# Side-chain choices in a minibinder for a plasmid addiction system poison protein

The target is a bacterial plasmid addiction system poison protein.

Target sequence: MKYQCIFTKNAEKEFSKIDSYQQKKIDTWIIHNLKNCIVPRQYGKSLSGQLQRYWSYRVGNYRIICEIDDENKRIYIMTIGHRSDIYDKMIREEDILYETEKIEDEY

Starting binder sequence: QYSAKGEELFERLIGFMKKYLKQDIPEVAAFARETIQRLVAEGKQAEVEAKIERIAELDAAGASDDEVEDAINAAFRFFHDFNQ

The two are predicted to dock like this:
Amino acid sequence: MKYQCIFTKNAEKEFSKIDSYQQKKIDTWIIHNLKNCIVPRQYGKSLSGQLQRYWSYRVGNYRIICEIDDENKRIYIMTIGHRSDIYDKMIREEDILYETEKIEDEY
Amino acid sequence: QYSAKGEELFERLIGFMKKYLKQDIPEVAAFARETIQRLVAEGKQAEVEAKIERIAELDAAGASDDEVEDAINAAFRFFHDFNQ
Repeated sequence: MKYQCIFTKNAEKEFSKIDSYQQKKIDTWIIHNLKNCIVPRQYGKSLSGQLQRYWSYRVGNYRIICEIDDENKRIYIMTIGHRSDIYDKMIREEDILYETEKIEDEY
Repeated sequence: QYSAKGEELFERLIGFMKKYLKQDIPEVAAFARETIQRLVAEGKQAEVEAKIERIAELDAAGASDDEVEDAINAAFRFFHDFNQ
């Protein structure tokens, strides 16, 4: 069955900080590769260590960090950011990611 | 049922995935295998070969891990589009 993509409140906030050219590239990638996908793990890879519950997709120098809910066939986009700083930020702000509200917008 | 050429192409792809992505996900492997076999059966063997040969070219040239990963992802995008 196909998966839905759902942005969290945190992911929308972080995405809004990215310049519009990169936003378009990231948005196009999500629409073409994640929206209605059957096998969400055909791209990307799991993170390591304390972040191993997250799945990471790469779009240029940006990373899309997700939780994949196989039971409900949903890919929750938890945060998006530049590769140079996203992992350190995730470690510092893990409680924010854990508590973020999921927005029921279909992609 | 399964063509020998389709199995060969699948094994080449899986080898590159193990080398560059360092992960072994049975559902991804199954998806790739079944899709390659259907593509071959529908006369699209040359398109599968082209995707795998692009990966092989980058691997042989010593391209960066990111470049090879992008080529692997292009193969999976092709599989995804075929299944849509």

All structures and binding effects described here are computed predictions, not experimental measurements.

## Helix 2 and its surroundings

The first design carries E27S, which removes a glutamate on binder helix 2 that forms a salt bridge with target R41. The substitution is predicted to be deleterious, and the starting sequence remains the incumbent, the best design so far. The variant cannot be placed reliably on the target, so its contacts are unknown, but serine may lack the reach or charge that suits this spot.

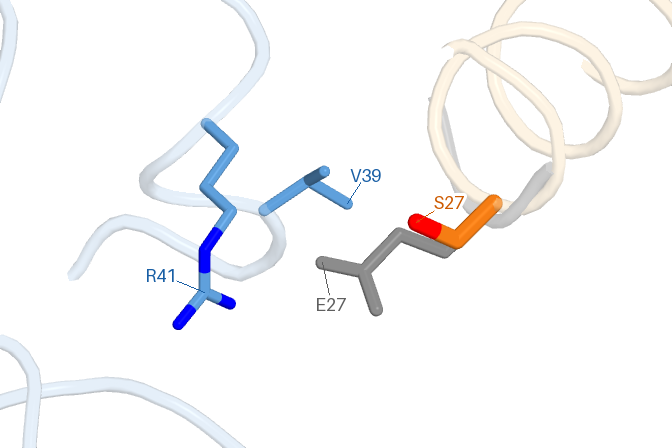
E27S is overlaid on the incumbent's pose near target V39 and R41, with the old side chain gray, the new one orange and target residues blue. The close-ups each come from a single predicted structure, whose polar contacts are dashed; the text counts only contacts that most of the models share.

Next door, V28H replaces a valine that rests against target R41 and Q42. This too is predicted to be deleterious. No dependable binding arrangement emerges; plausibly, a larger, polar ring fits poorly where a compact hydrophobic group sat.

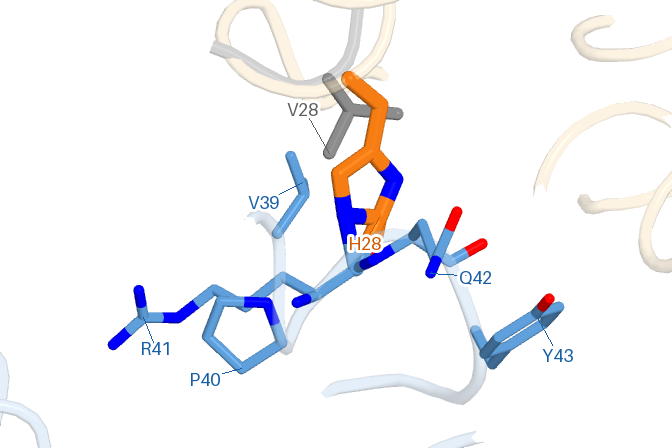
V28H is shown with target V39, P40, R41, Q42 and Y43.

M17Y/F31Y changes a helix 1 methionine with no lasting target contact and a helix 2 phenylalanine that lies against target V39. The pair is predicted to be strongly beneficial and becomes the incumbent. Binder Y31 keeps the V39 contact and also reaches target Q42, while binder Y17 only grazes target R41. Broader packing at position 31 may help, but this design cannot separate the two substitutions.

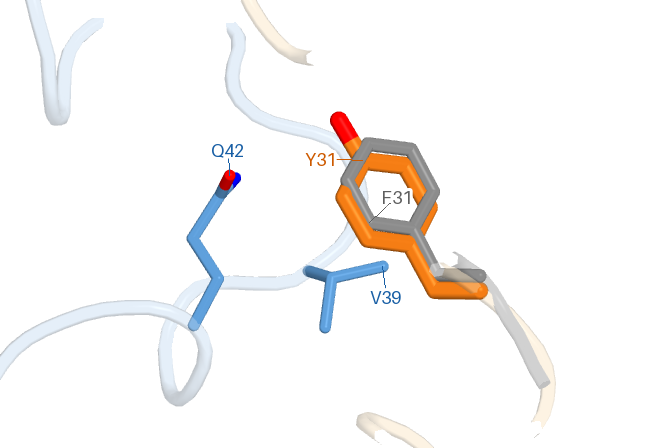
F31Y is shown with target V39 and Q42.

## The acidic patch on helix 4

E69D shortens a binder glutamate that forms salt bridges with target K45 and R58. The predicted effect is neutral, so the incumbent keeps E69. Aspartate holds R58 but loses K45, while binder D66 gains a bridge to R58 and binder F76 gains contact with target Y43. These shifts may roughly cancel.

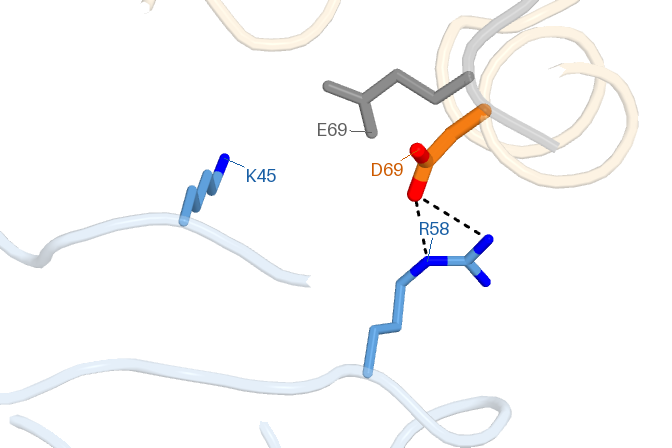
E69D appears beside target K45 and R58.

## Helix 2 and the preceding loop

V28I adds a carbon to the binder valine lying against target R41 and Q42. The change is predicted to be deleterious. Isoleucine touches the same residues, so the contacts do not explain the result. Together with histidine, it suggests that there is little room here for anything larger than valine.

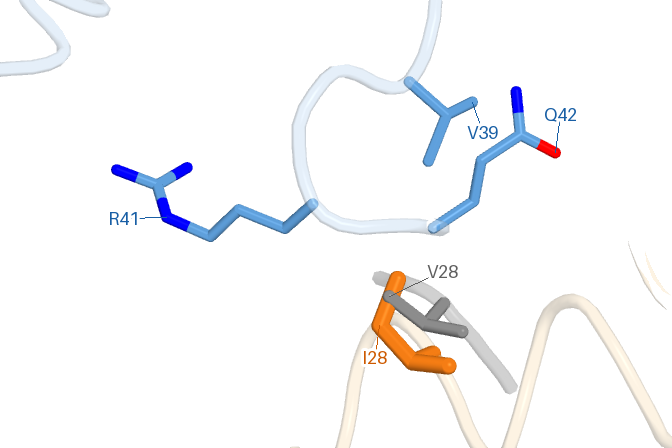
V28I is shown with target V39, R41 and Q42.

In the binder's loop, I25S replaces an isoleucine that leans on target W55. The prediction is strongly deleterious. Serine makes no sustained contact with the target, probably because it is too short and polar to cover the tryptophan ring.

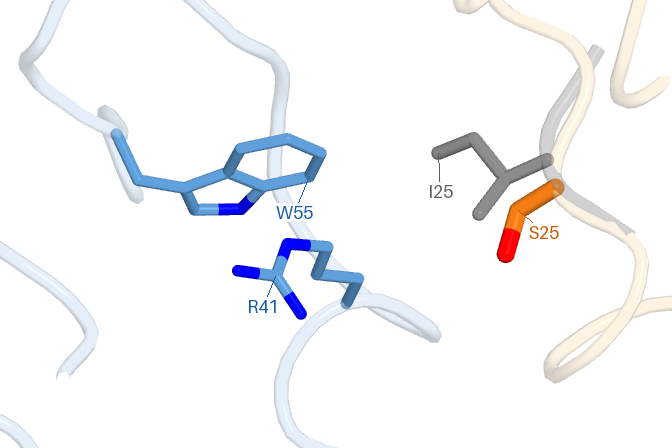
I25S appears near target R41 and W55.

I25L exchanges the same isoleucine, next to target W55, for its isomer. This is predicted to be neutral, and I25 stays. Leucine retains W55 and also meets target R41, suggesting that hydrophobic bulk matters more here than where the side chain branches.

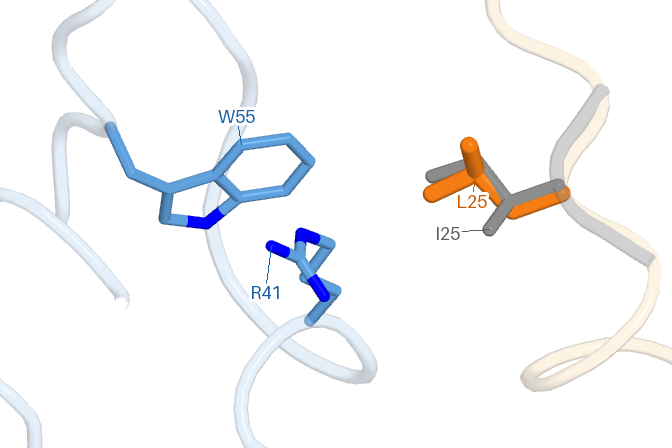
I25L is shown with target R41 and W55.

## The helices around target Q42 and Y43

On binder helix 4, R77V replaces an arginine that only brushes target H32, N33 and Y43. Predicted to be beneficial, it joins M17Y/F31Y in the incumbent. Valine settles against Y43, where a short hydrophobic group may serve better than a long, flexible, charged one.

Other contacts shift and could contribute. Binder I25 meets target R41, binder Y31 hydrogen-bonds to target Q42, and binder D66 bridges to target R58. Meanwhile, binder N73 leaves target Y43 and binder E27 loses its bridge to R41, so that bridge appears dispensable.

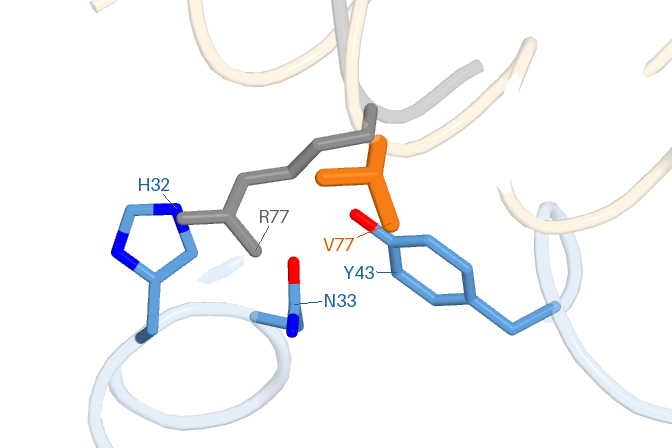
R77V is shown with target H32, N33 and Y43.

Y31S removes the binder tyrosine that covers target V39 and Q42 and now hydrogen-bonds to the latter. The substitution is predicted to be strongly deleterious. The binder's placement becomes uncertain, which suggests that a hydroxyl cannot stand in for tyrosine without the ring's surface and reach.

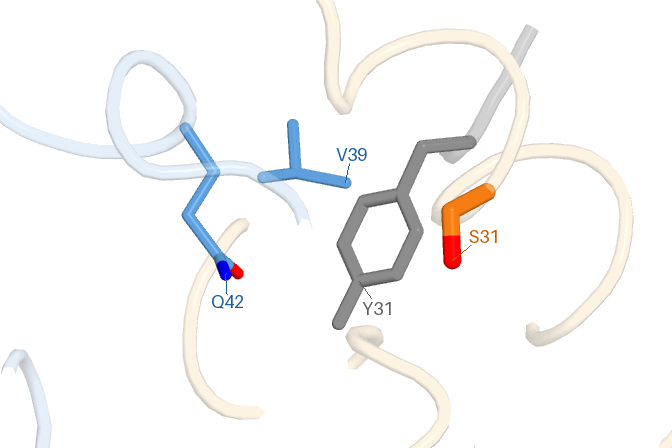
Y31S is overlaid on the incumbent's pose beside target V39 and Q42.

Y31L/V77H alters both the tyrosine at target V39 and Q42 and the valine at target Y43. Together they are predicted to be strongly deleterious. Leucine keeps the packing but not the hydrogen bond. Histidine touches target W29 and Y43 and hydrogen-bonds to target W29 and N33. Elsewhere, binder H80 gains Y43, but binder L21 and F76 lose target K45 and Q42, respectively. The new contacts apparently fail to offset the losses, though neither substitution can be blamed alone.

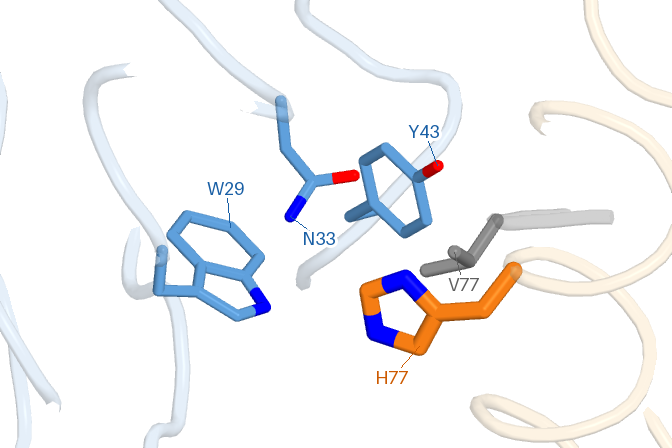
V77H appears with target W29, N33 and Y43.

V28H returns, now in the current incumbent, whose valine still sits against target R41 and Q42. Here the predicted effect is strongly deleterious. Again the complex has no reliable arrangement, consistent with a site too tight for the ring.

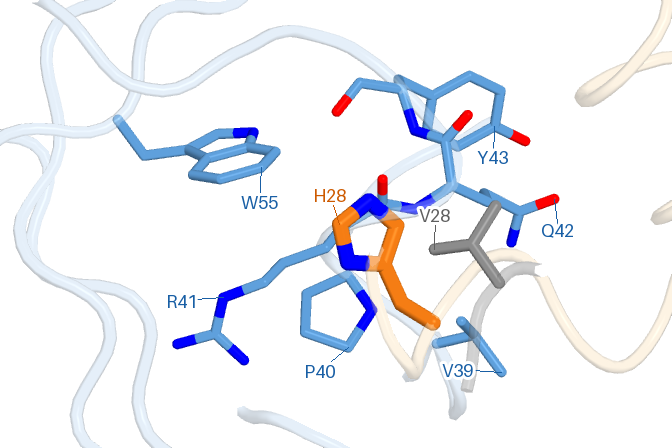
V28H is overlaid on the incumbent's pose with target V39, P40, R41, Q42, Y43 and W55.

Y31F/V77R restores the starting residues at the binder positions touching target V39 and Q42 (31) and target Y43 (77). This combination is predicted to be strongly deleterious. Phenylalanine retains only V39, while arginine contacts target H32 and makes hydrogen bonds to it and, through the backbone, to Y43. Binder E27 and N73 recover their earlier contacts, but binder Q23 loses a hydrogen bond to the backbone of target S46. Undoing R77V probably explains part of the decline, and losing tyrosine's contact with Q42 may add to it.

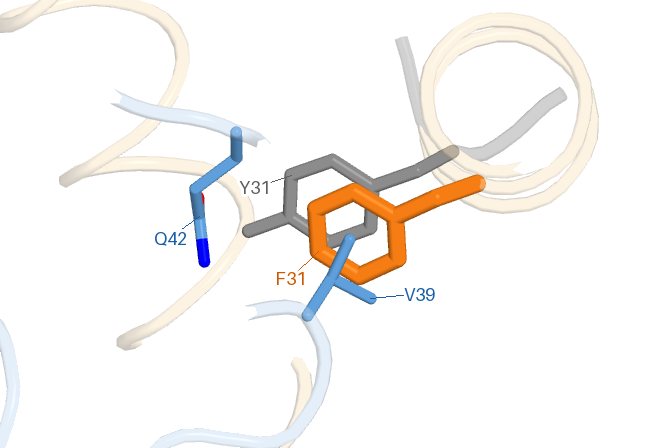
Y31F is shown beside target V39 and Q42.

On binder helix 1, Y17L replaces the tyrosine that makes only glancing contact with target R41. The change is predicted to be strongly deleterious, and it leaves no trustworthy bound structure. So faint a contact hardly explains the effect; tyrosine may instead support the binder's own fold.

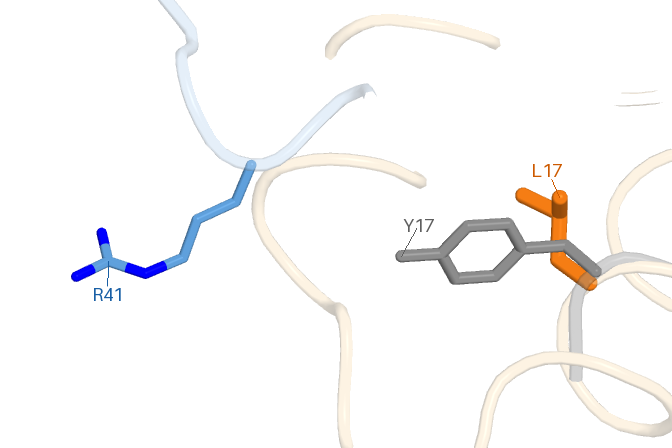
Y17L is overlaid on the incumbent's pose near target R41.

H80Q changes a helix 4 histidine that hydrogen-bonds to the backbone of target H32. It is predicted to be beneficial, and this design takes over as the incumbent. Glutamine hydrogen-bonds to the backbone of target N33 and to target Q42, and lies against target Y43. Its flexible side chain, with an amide that both donates and accepts hydrogen bonds, seems well suited to linking these groups. Binder Y31 gives up its own hydrogen bond to Q42, so tyrosine's value probably goes beyond that bond.

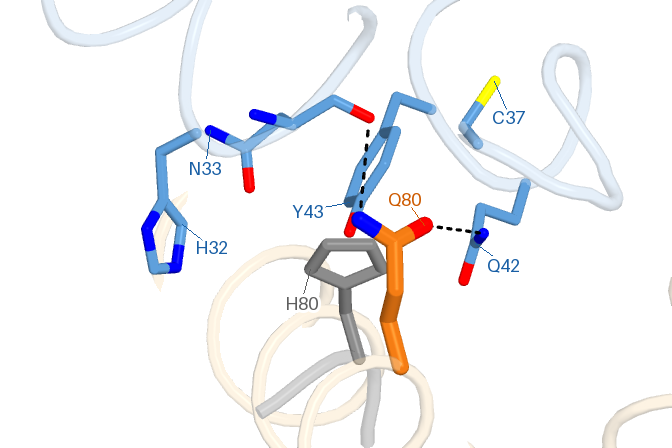
H80Q is shown with target H32, N33, C37, Q42 and Y43.

## Helix 4 from target R58 to Y43

D70V puts valine in place of a binder aspartate that forms a salt bridge with target R58. The predicted outcome is strongly deleterious. Valine scarcely reaches the arginine, and the lost charge pairing is a likely cause.

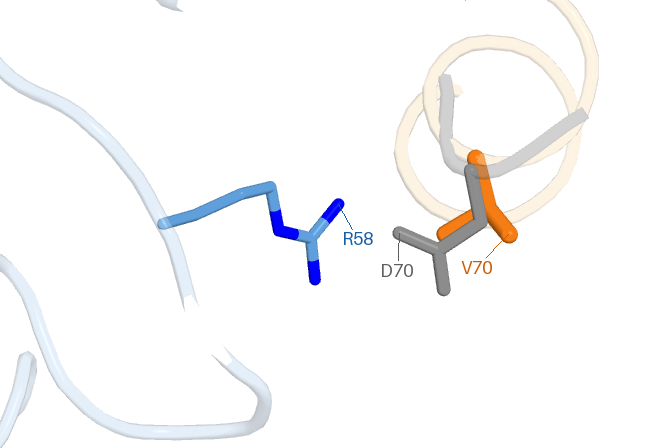
D70V appears beside target R58.

F76N swaps a binder ring nestled against target Q42 and Y43 for a small amide. This is predicted to be strongly deleterious. Asparagine still touches Y43 and hydrogen-bonds to the Q42 backbone, but binder V77 loses Y43 and binder Q23 loses target K45 and S46. The ring's bulk may help seat the wider interface.

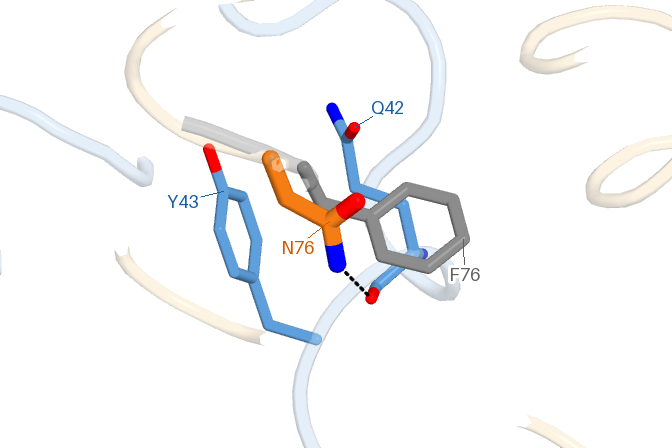
F76N is shown with target Q42 and Y43.

D70E/V77Y lengthens the acid paired with target R58 and enlarges the residue resting on target Y43. The prediction for the pair is strongly deleterious. Glutamate keeps the salt bridge, and tyrosine hydrogen-bonds to target W29 while touching target N33 and Y43, but binder Q80 loses Y43. Tyrosine may crowd Q80, or the longer acid may fit less well; the effects cannot be separated.

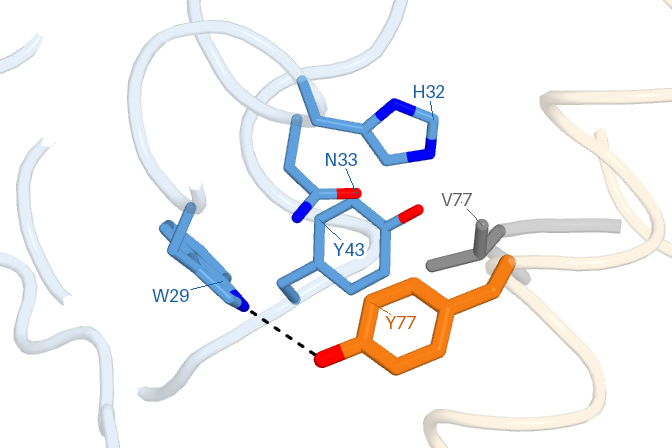
V77Y appears with target W29, H32, N33 and Y43.

D70W trades the aspartate bridging to target R58 for a large aromatic residue. It is predicted to be strongly deleterious. Tryptophan only skims R58, binder D66 loses its bridge to target R83, and binder Q80 leaves target Y43. Added bulk probably compounds the loss of charge.

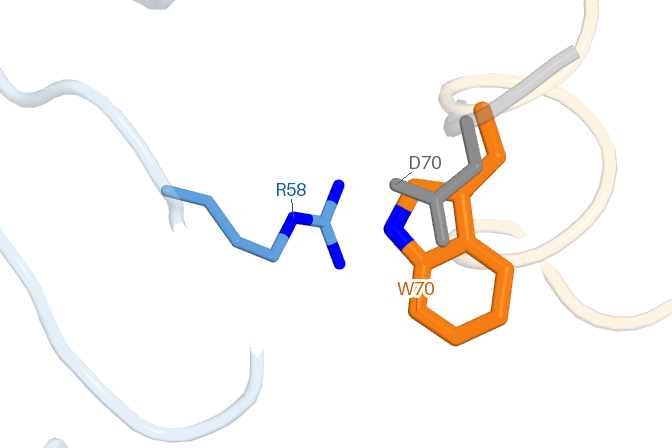
D70W is shown beside target R58.

## The interface as a whole

The best design overall carries M17Y/F31Y/R77V/H80Q. Together these substitutions are predicted to be strongly beneficial relative to the start, and the interface is modelled with confidence.

Final binder sequence: QYSAKGEELFERLIGFYKKYLKQDIPEVAAYARETIQRLVAEGKQAEVEAKIERIAELDAAGASDDEVEDAINAAFVFFQDFNQ

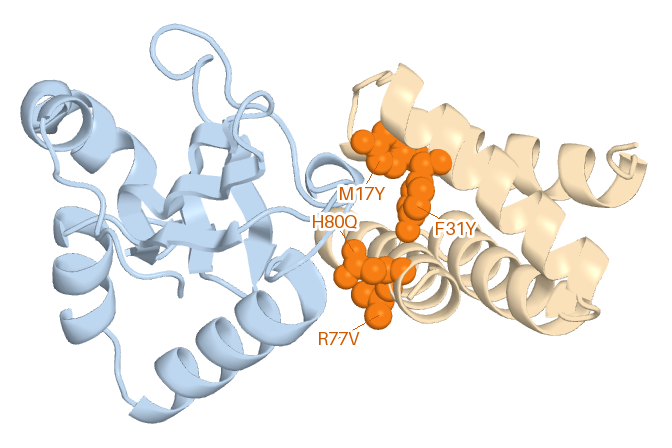
The final complex shows the target in pale blue and the binder in pale orange, with side chains that differ from the start as orange spheres.

The predictions favor closely fitted packing around target V39, R41, Q42 and Y43. On the binder, that means tyrosine at 31, phenylalanine at 76, compact valines at 28 and 77, and a hydrogen-bonding glutamine at 80. They also favor isoleucine or leucine at binder position 25 against target W55, and tyrosine at 17 despite its minimal contact.

The target's basic K45, R58 and R83 are met by binder acids at 66, 69 and 70. Either acid serves at 69, while aspartate is the best-supported choice at 70. Binder L21 and Q23 also contact the target's K45 loop, although they, like D66, are not varied here.

The predictions argue against enlarging binder position 28, placing small polar residues at 25, 27, 31 or 76, and removing the charge at 70. Added hydrogen bonds are no guarantee of better predicted binding when they come at the cost of existing packing.